# Substitutions at the interface with a biotin carboxyl carrier protein

The target is the biotin carboxyl carrier protein subunit of acetyl-CoA carboxylase from Bacteroidota.

Target sequence: MEKENTPDIANDNFISLNVEETVYKTRSNKMHDRRKSYEPHNPFLLKSFMPGNIPEVFVKKGDEVKEGDKLLILEAMKMKNLIIAPFDAKVKSVNVKTGAIVPKNHVLIELKK

Starting binder, 63 residues: MSDDDEEEFHRAMEKLQDRYSDLFEELAKKAGDGSPEAKRAHAELHARYQKDMIELARRFMNS

Modelled complex:
Amino acid sequence: MEKENTPDIANDNFISLNVEETVYKTRSNKMHDRRKSYEPHNPFLLKSFMPGNIPEVFVKKGDEVKEGDKLLILEAMKMKNLIIAPFDAKVKSVNVKTGAIVPKNHVLIELKK
Amino acid sequence: MSDDDEEEFHRAMEKLQDRYSDLFEELAKKAGDGSPEAKRAHAELHARYQKDMIELARRFMNS
């Protein structure tokens, strides 16, 4: 069970590590050259307006939503509050899972146009 | 939309969220017993919150 000195060694001496490093370095160079800060398409941070729990989440990262589409439910003080998209957007991230307990002003979902 | 318009949009939406967060907190203090009136008031505040967010977003997209 030799794991070195041949090109197909998975011990990450040469081949595996080089391939992974090459991909990583290529991405780093592209990110460095492209400077996302030039385009301030910062996501809108949709925050909790009360402490509560999240009984249901309707979306996941990468989903496209239209104004009015269901995003999640925030249950606070025995009342279920359906949170909808305030504008047409793409879901950049969902920062909570079903069953989560959140404080007031917790970022629930990040939206981008 | 320009960079300044997008930043202003985010700032306006964030202020709106903060304002309503305070309003919900005040209502929760009054509605501690969970009466039908308290639940209706909460539902009305939530509906207004969502309407205001949509209207604010539309003004930025349509301006």
């Amino acid at each position: 069970m030799e794991k070195e000195n041949t090109p197909d060694i998975a011990n990450d001496n040469f081949i595996s590590l080089n391939v992974e490093e090459t991909v990583y370095k290529t991405r780093s160079n592209k990110m460095h050259d492209r400077r996302k800060s030039y385009e301030p398409h910062n996501p809108f941070l949709l925050k909790s307006f009360m402490p509560g729990n999240i009984p249901e989440v309707f979306v996941k990262k990468g989903d496209e939503v239209k104004e009015g589409d269901k995003l999640l439910i925030l249950e606070a003080m025995k009342m279920k509050n359906l949170i909808i998209a305030p504008f047409d957007a793409k879901v950049k991230s969902v920062n909570v899972k079903t069953g989560a307990i959140v404080p007031k002003n917790h970022v629930l979902i990040e939206l981008k146009k | 939309m320009s960079d300044d318009d997008e930043e202003e949009f985010h700032r306006a939406m964030e202020k709106l969220q903060d304002r309503y967060s305070d309003l919900f907190e005040e209502l929760a203090k009054k509605a501690g017993d969970g009466s039908p009136e308290a639940k209706r008031a909460h539902a009305e505040l939530h509906a207004r919150y969502q309407k205001d967010m949509i209207e604010l977003a539309r003004r930025f997209m349509n301006s």

The site spans the target strands around Phe44 and Ile84 and nearby loops bearing Phe49, Pro86 and Phe87, with charges supplied by Lys47, Glu67, Lys104 and Lys113. Two binder helices lie against it. All structures and effects described here are computed predictions, unverified by experiment.

Each variant is made from and compared with the baseline, the best design so far. Substitutions always refer to the binder.

## The amino terminus and the strand edges

How does Asp3Pro affect recognition of the target?

Result: Predicted recognition is essentially the same. Asp3, early in helix 1, rests against target Pro40, while proline makes no lasting contact. That contact appears dispensable, and the baseline stays.

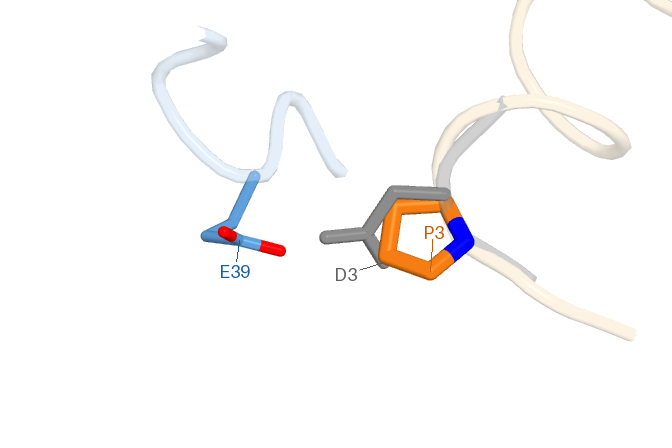
Asp3Pro near target Glu39, with the old side chain gray, the new one orange and the target blue. Dashes in these pictures mark polar contacts in a single prediction; some don't hold up in repeat predictions, and the text doesn't count them.

Does Asp22Gly/Gln50Tyr/Ala57Val/Arg58Met help or hurt?

Result: It is predicted to hurt greatly. In the baseline, Asp22 and Arg58 form salt bridges with target Lys104 and Glu67, Gln50 hydrogen-bonds to the target backbone at Leu82 and Ile84, and Ala57 meets target Phe87. The variant cannot be placed reliably, so no single loss can be blamed.

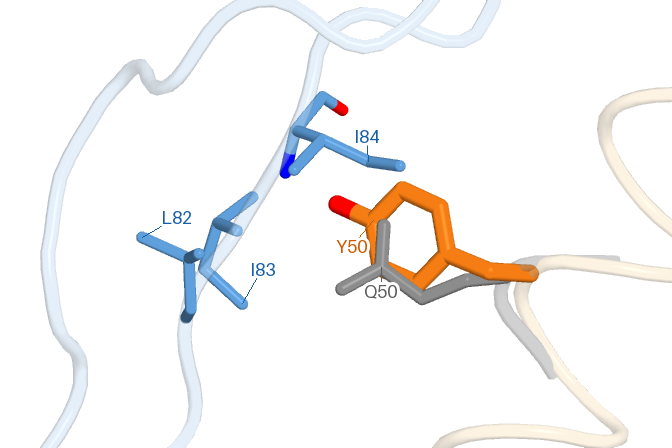
Gln50Tyr overlaid on the baseline pose, beside target Leu82, Ile83 and Ile84.

Suppose Gln17Val/Met61Ser is introduced. What happens to binding?

Result: It is expected to weaken. Gln17 in helix 1 touches target Phe44 and hydrogen-bonds to the backbone of target Leu45 and Lys47. Valine, short and nonpolar, keeps none of this. In helix 2, Met61 lies against target Phe87 and Lys113, whereas serine only grazes the lysine. Either loss could matter.

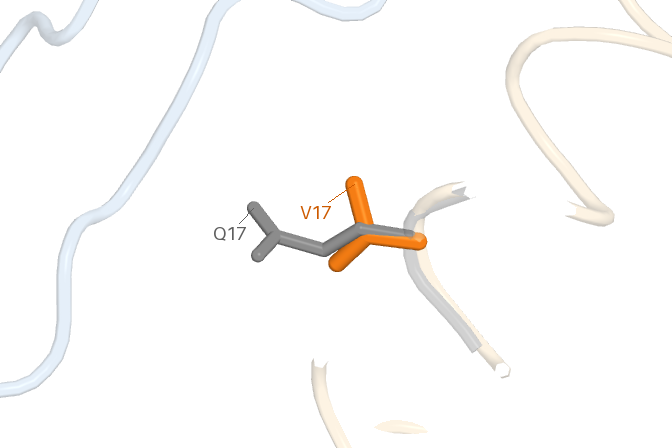
Gln17Val, with no target residue near enough to draw.

Is Glu6Arg/Gln17Asp/Asp18Leu/Gln50Asn a gain, a loss or neutral?

Result: A large predicted loss, with no dependable pose. In the baseline, Glu6, Gln17 and Gln50 all hydrogen-bond to the target backbone, while Asp18 just brushes target Asn105. Shortening both glutamines may leave polar groups out of reach of their partners, although neither change is tested alone.

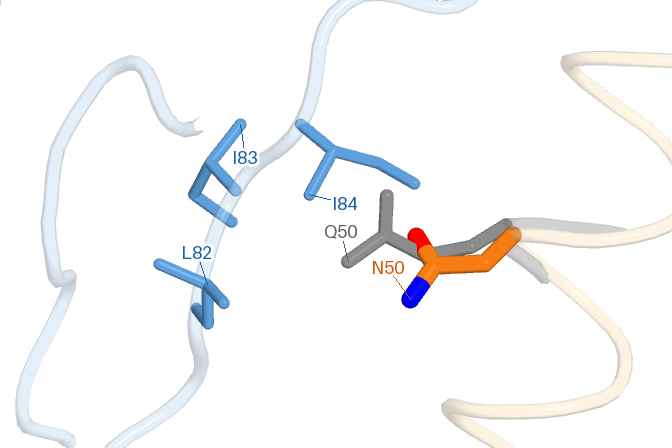
Gln50Asn overlaid on the baseline pose, beside target Leu82, Ile83 and Ile84.

## Along helix 1

Might Glu7Arg/Phe9Met bind more poorly?

Result: No; it is predicted to bind better and becomes the baseline. Glu7 has no steady partner and arginine only skims target Asn42, while methionine takes over the contact of Phe9 with target Phe87. The binder shifts, bringing Glu6 to target Lys113 and Met13 to target Phe87, but breaking the salt bridge from Glu14 to target Lys47. A flexible methionine may let the helix settle better, though the credit belongs to the pair.

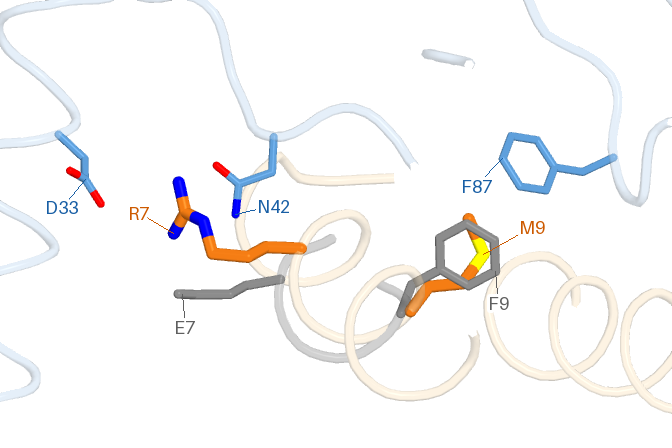
Glu7Arg/Phe9Met with target Asp33, Asn42 and Phe87.

Would His10Gly/Ser21Gly tighten or loosen the grip?

Result: Neither, in the prediction, so the baseline holds. His10 hydrogen-bonds to the backbone of target Asn42, and Ser21 to that of target Phe49; the glycines scarcely reach either. The pose moves, and new contacts from binder Glu6 to target Pro43 and Phe44 may compensate.

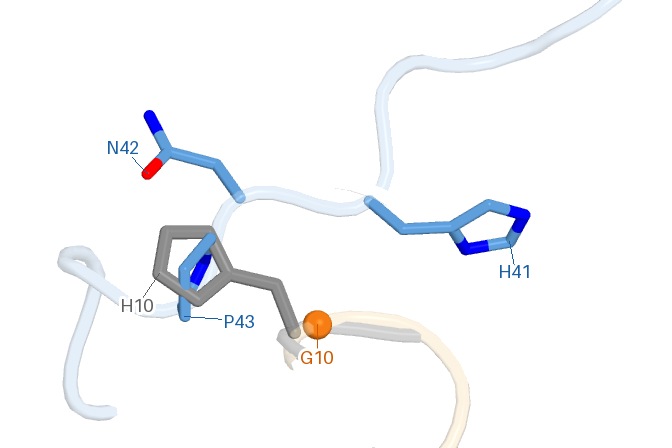
His10Gly with target His41, Asn42 and Pro43.

What does Glu25Asn/Gly32Glu do to recognition?

Result: Modelled recognition hardly changes, and neither substitution is kept. Asparagine gives up the salt bridge from Glu25 to target Lys104, suggesting that this charge pair adds little. In the binder's loop, Gly32 grazes target Met77, and glutamate finds no stable partner.

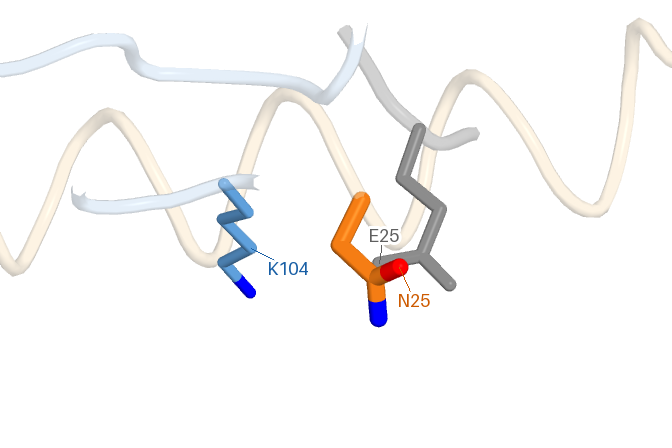
Glu25Asn with target Lys104.

## Where both helices meet the strands

Does His46Leu help or hurt?

Result: Neither, as computed, and histidine stays. His46 in helix 2 sits against target Phe49, Asn81 and Leu82. Leucine retains the first two in a shifted pose, so a polar side chain seems unnecessary here.

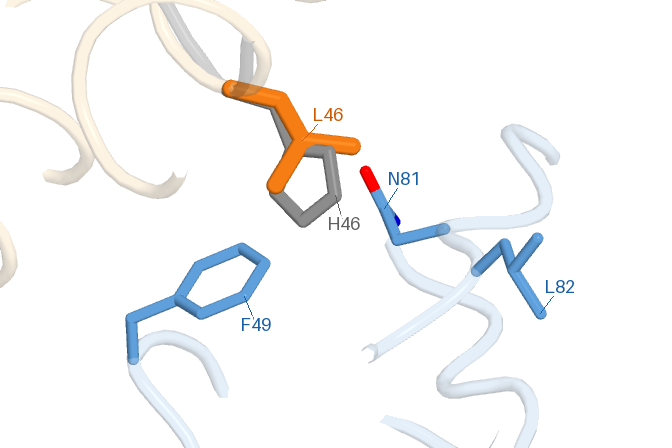
His46Leu with target Phe49, Asn81 and Leu82.

Suppose the binder carries Met1Phe/Glu6Phe/Phe24Lys/Gln50Lys. What happens to binding?

Result: It is predicted to weaken sharply, and no reliable pose emerges. Met1 has no steady contact to lose, but Glu6 engages target Lys113, Phe24 covers target Phe49 and Met50, and Gln50 lies on target Ile84. Placing two charged lysines against nonpolar surfaces is one plausible cause.

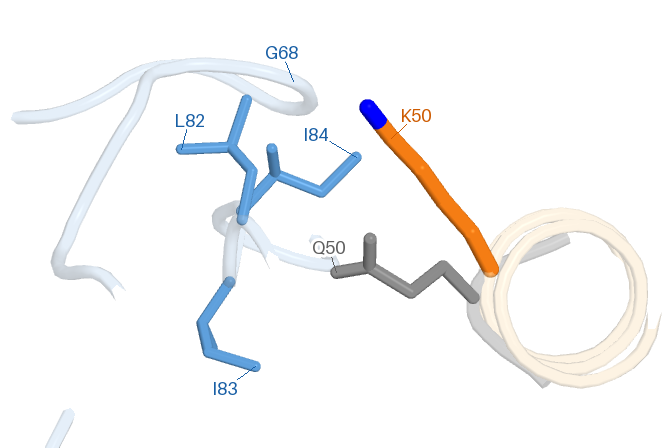
Gln50Lys overlaid on the baseline pose, with target Gly68, Leu82, Ile83 and Ile84.

Is His10Leu/Gln17Phe/Ser21Phe/Ile54Leu a gain, a loss or neutral?

Result: A predicted loss. Binder positions 10, 17 and 21 all trade hydrogen bonds to the target backbone for packing: Leu10 on target Asn42 and Phe44, Phe17 on target Lys47 and Phe49, and Phe21 on target Phe49, Lys104 and Asn105. Leu54, like isoleucine, touches target Glu67 and Pro86. The packing may not repay the lost bonds, but any of the four could contribute.

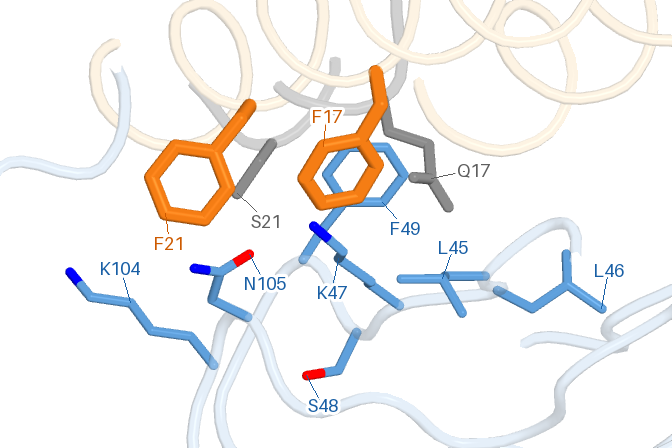
Gln17Phe and Ser21Phe with target Leu45 through Phe49, Lys104 and Asn105.

Might Gln50His/Ala57Gln bind more poorly?

Result: Yes, poorer binding is expected. Histidine keeps the backbone hydrogen bond to target Leu82 but loses the one to Ile84. Gln57 retains alanine's contact with target Phe87 and adds hydrogen bonds to target Glu67 and the Pro86 backbone. The pose shifts, and the contacts alone do not explain the decline.

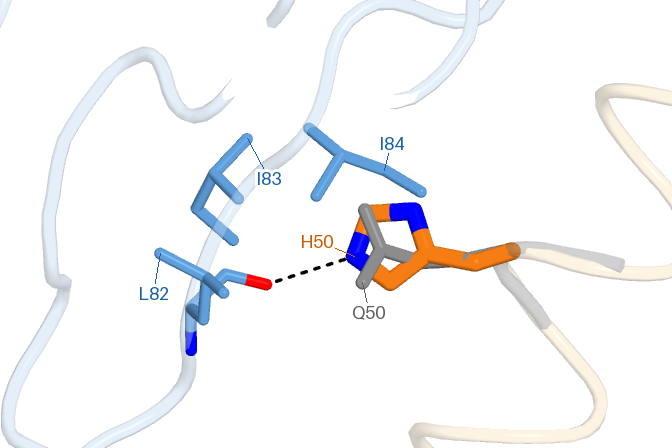
Gln50His with target Leu82, Ile83 and Ile84.

Would Ser21Asp/Arg58Trp tighten or loosen the grip?

Result: It is predicted to loosen it greatly, leaving the pose uncertain. Ser21 hydrogen-bonds to the backbone of target Phe49, and Arg58 pairs with target Glu67. Charged aspartate cannot donate a hydrogen bond as serine can, and bulky tryptophan cannot form a salt bridge; either may be responsible.

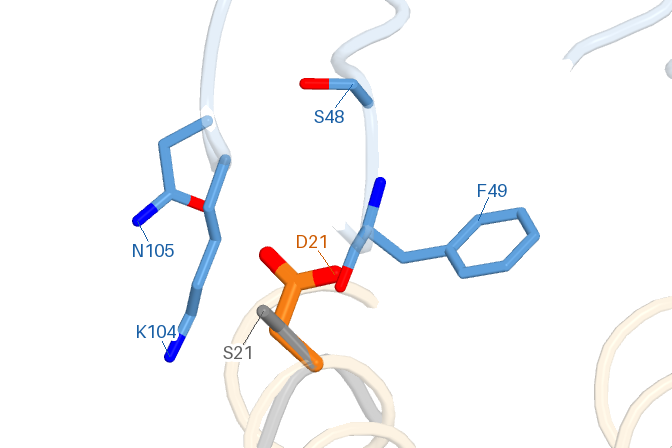
Ser21Asp overlaid on the baseline pose, with target Ser48, Phe49, Lys104 and Asn105.

How does Met1Trp/Gln50Met affect recognition?

Result: It looks essentially the same in the prediction, and the baseline stands. Trp1 reaches target Lys113, where Met1 has no steady contact. Binder Met50 loses glutamine's backbone hydrogen bonds but lies against target Ile83 and Ile84. Nonpolar packing may replace those bonds, unless the tryptophan is masking a cost.

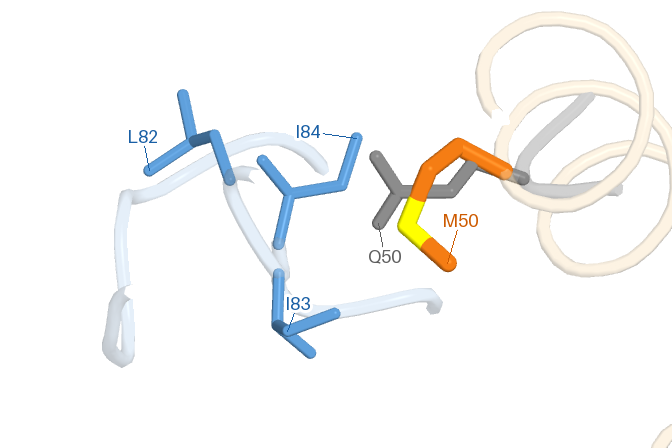
Gln50Met with target Leu82, Ile83 and Ile84.

## Around target Ile84, Pro86 and Phe87

Does Met13Trp help or hurt?

Result: It hurts predicted binding severely. Met13 in helix 1 nestles among target Phe44, Pro86 and Phe87. Tryptophan keeps the proline but exchanges both phenylalanines for target Asn42 and Pro43, and binder Met9 also leaves target Phe87. The rigid ring is probably too large for this space and displaces the helix.

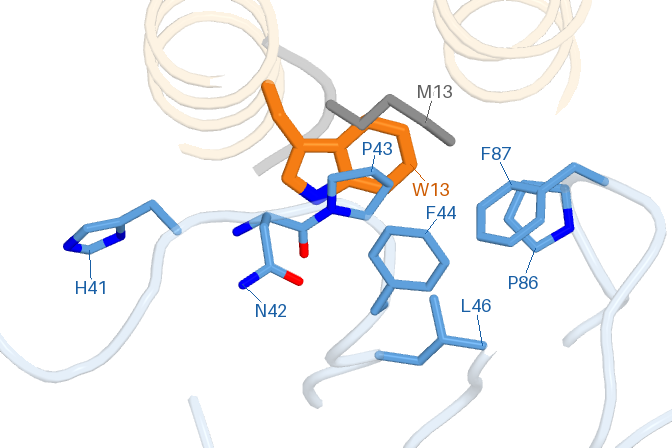
Met13Trp with target His41 through Phe44, Leu46, Pro86 and Phe87.

Suppose Gln50Leu is introduced. What happens to binding?

Result: It is expected to improve, and this variant becomes the baseline. Leucine gives up the backbone hydrogen bonds to target Leu82 and Ile84 while staying against Ile84. As the pose adjusts, binder Glu6 and Met9 reach target Phe44. A compact hydrophobic side chain may suit this spot because it costs less to remove from water than an amide does.

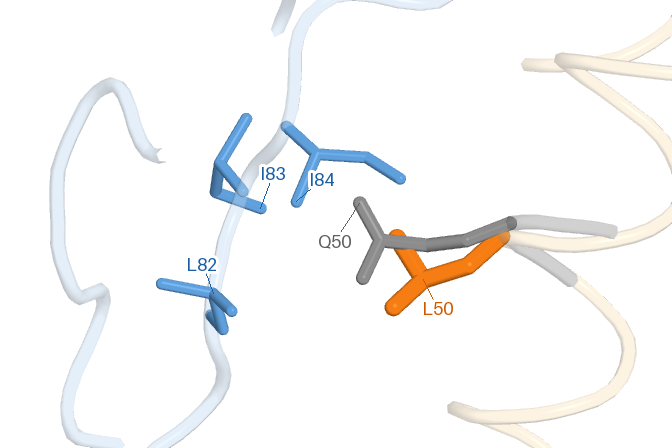
Gln50Leu with target Leu82, Ile83 and Ile84.

Is Glu55Gln a gain, a loss or neutral?

Result: Neutral, as modelled, and it is not kept. Neither side chain at this helix 2 position steadily touches the target, which probably explains why the charge matters little.

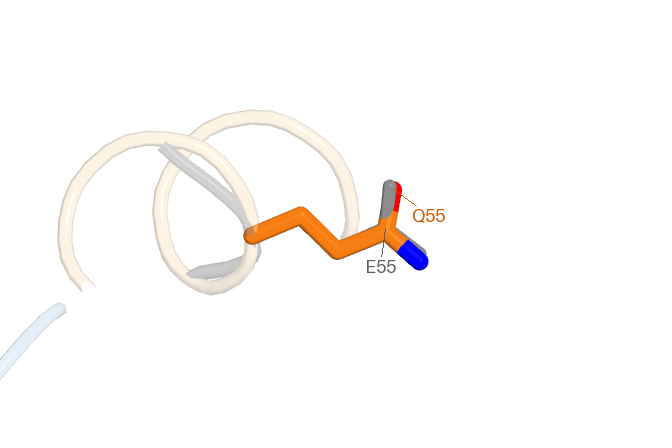
Glu55Gln, with no target residue near enough to draw.

Might Ile54Leu bind more poorly?

Result: Yes, weaker binding is predicted. Leucine keeps the contacts of Ile54 with target Glu67 and Ile84 and adds Pro86, so nothing is lost locally. Across the interface, however, binder Glu6 and Met9 leave target Phe44, and binder His10 loses its bond to the target Pro43 backbone. Isoleucine's branching may help seat both helices.

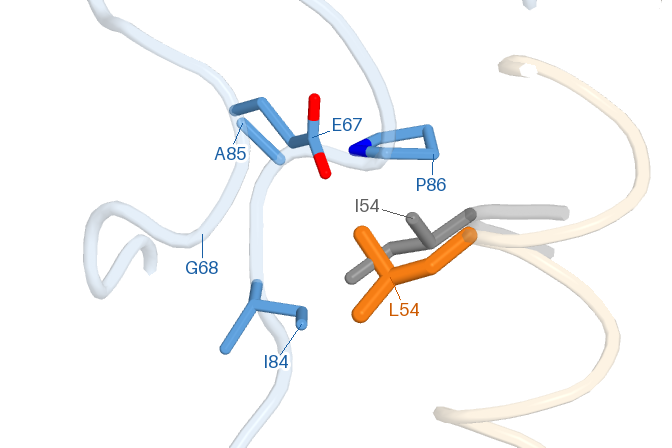
Ile54Leu with target Glu67, Gly68 and Ile84 through Pro86.

## From target Phe49 to the edges of the site

Would Ser21Thr/Ile54Trp tighten or loosen the grip?

Result: The modelled grip loosens greatly. Ser21, now hydrogen-bonded to target Asn105, gives way to a threonine resting on target Phe49 and Lys104. Trp54 hydrogen-bonds to target Glu67 but loses isoleucine's contact with target Ile84. The same helix 1 contacts disappear as with Ile54Leu, which points toward position 54 without clearing the threonine.

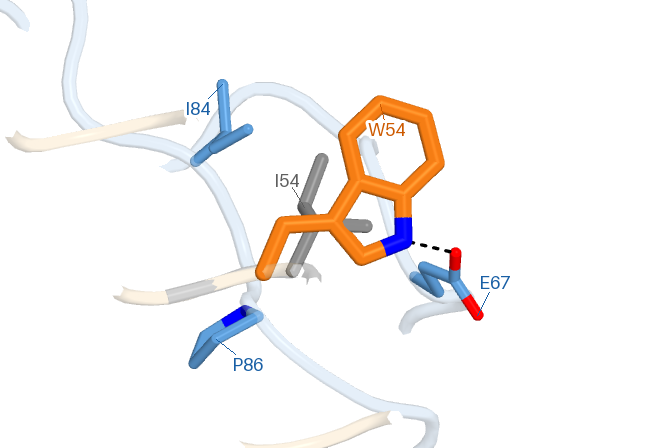
Ile54Trp with target Glu67, Ile84 and Pro86.

What does His10Ser/Glu14Leu/His46Phe/Ser63Gln do to recognition?

Result: Predicted recognition improves, and all four substitutions are kept. Ser10 preserves histidine's contacts with target Pro43 and Phe44. Leu14 replaces a salt bridge to target Lys47, present again in this baseline, with packing on target Leu45 and Lys47, while binder Asp18 takes over the charge pairing. Phe46 loses a backbone hydrogen bond to target Leu82 but extends its packing to target Ile83. Binder position 63 has no steady contact either way. Broader hydrophobic coverage may explain the gain, though no substitution is isolated.

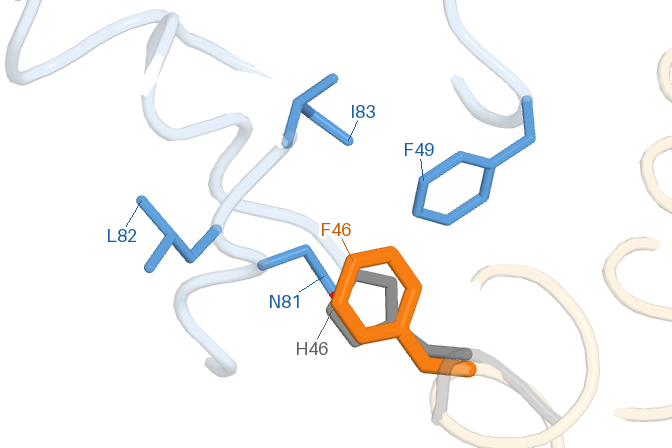
His46Phe with target Phe49, Asn81, Leu82 and Ile83.

## The whole interface

The best design overall carries Glu7Arg/Phe9Met/His10Ser/Glu14Leu/His46Phe/Gln50Leu/Ser63Gln. It is predicted to bind far better than the starting design, with a confidently modelled interface.

Final sequence: MSDDDEREMSRAMLKLQDRYSDLFEELAKKAGDGSPEAKRAHAELFARYLKDMIELARRFMNQ

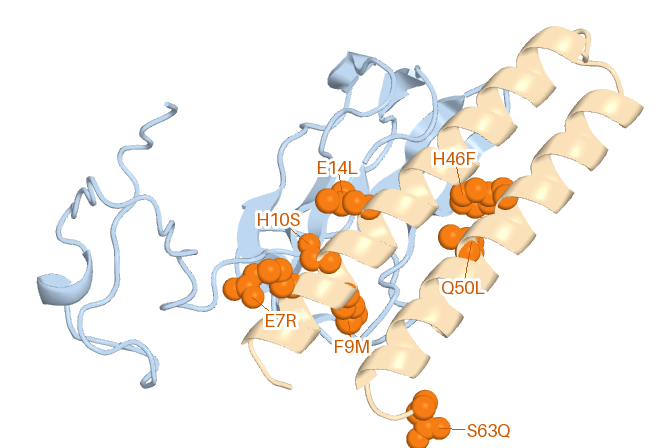
The final complex, with the target pale blue, the binder pale orange and side chains that differ from the start as orange spheres.

The predictions favor a hydrophobic binder face whose side chains fit closely in size and shape. The clearest evidence supports Met13 beside target Pro86 and Phe87, Leu50 on target Ile84, and Ile54 beside target Glu67 and Pro86. Binder Met9, Leu14 and Phe46 extend that face, although each is favored only in combination.

Among polar contacts, the predictions tentatively favor keeping Gln17 against the target backbone and Arg58 opposite target Glu67, along with a small, uncharged residue at binder position 21. Binder positions 3, 10, 25 and 55 appear tolerant. The substitutions to avoid are tryptophan at binder position 13 and even the modest change to leucine at 54. With less certainty, the predictions also disfavor lysine at binder position 24, charged or aromatic residues at 50, and added bulk at 54 or 57.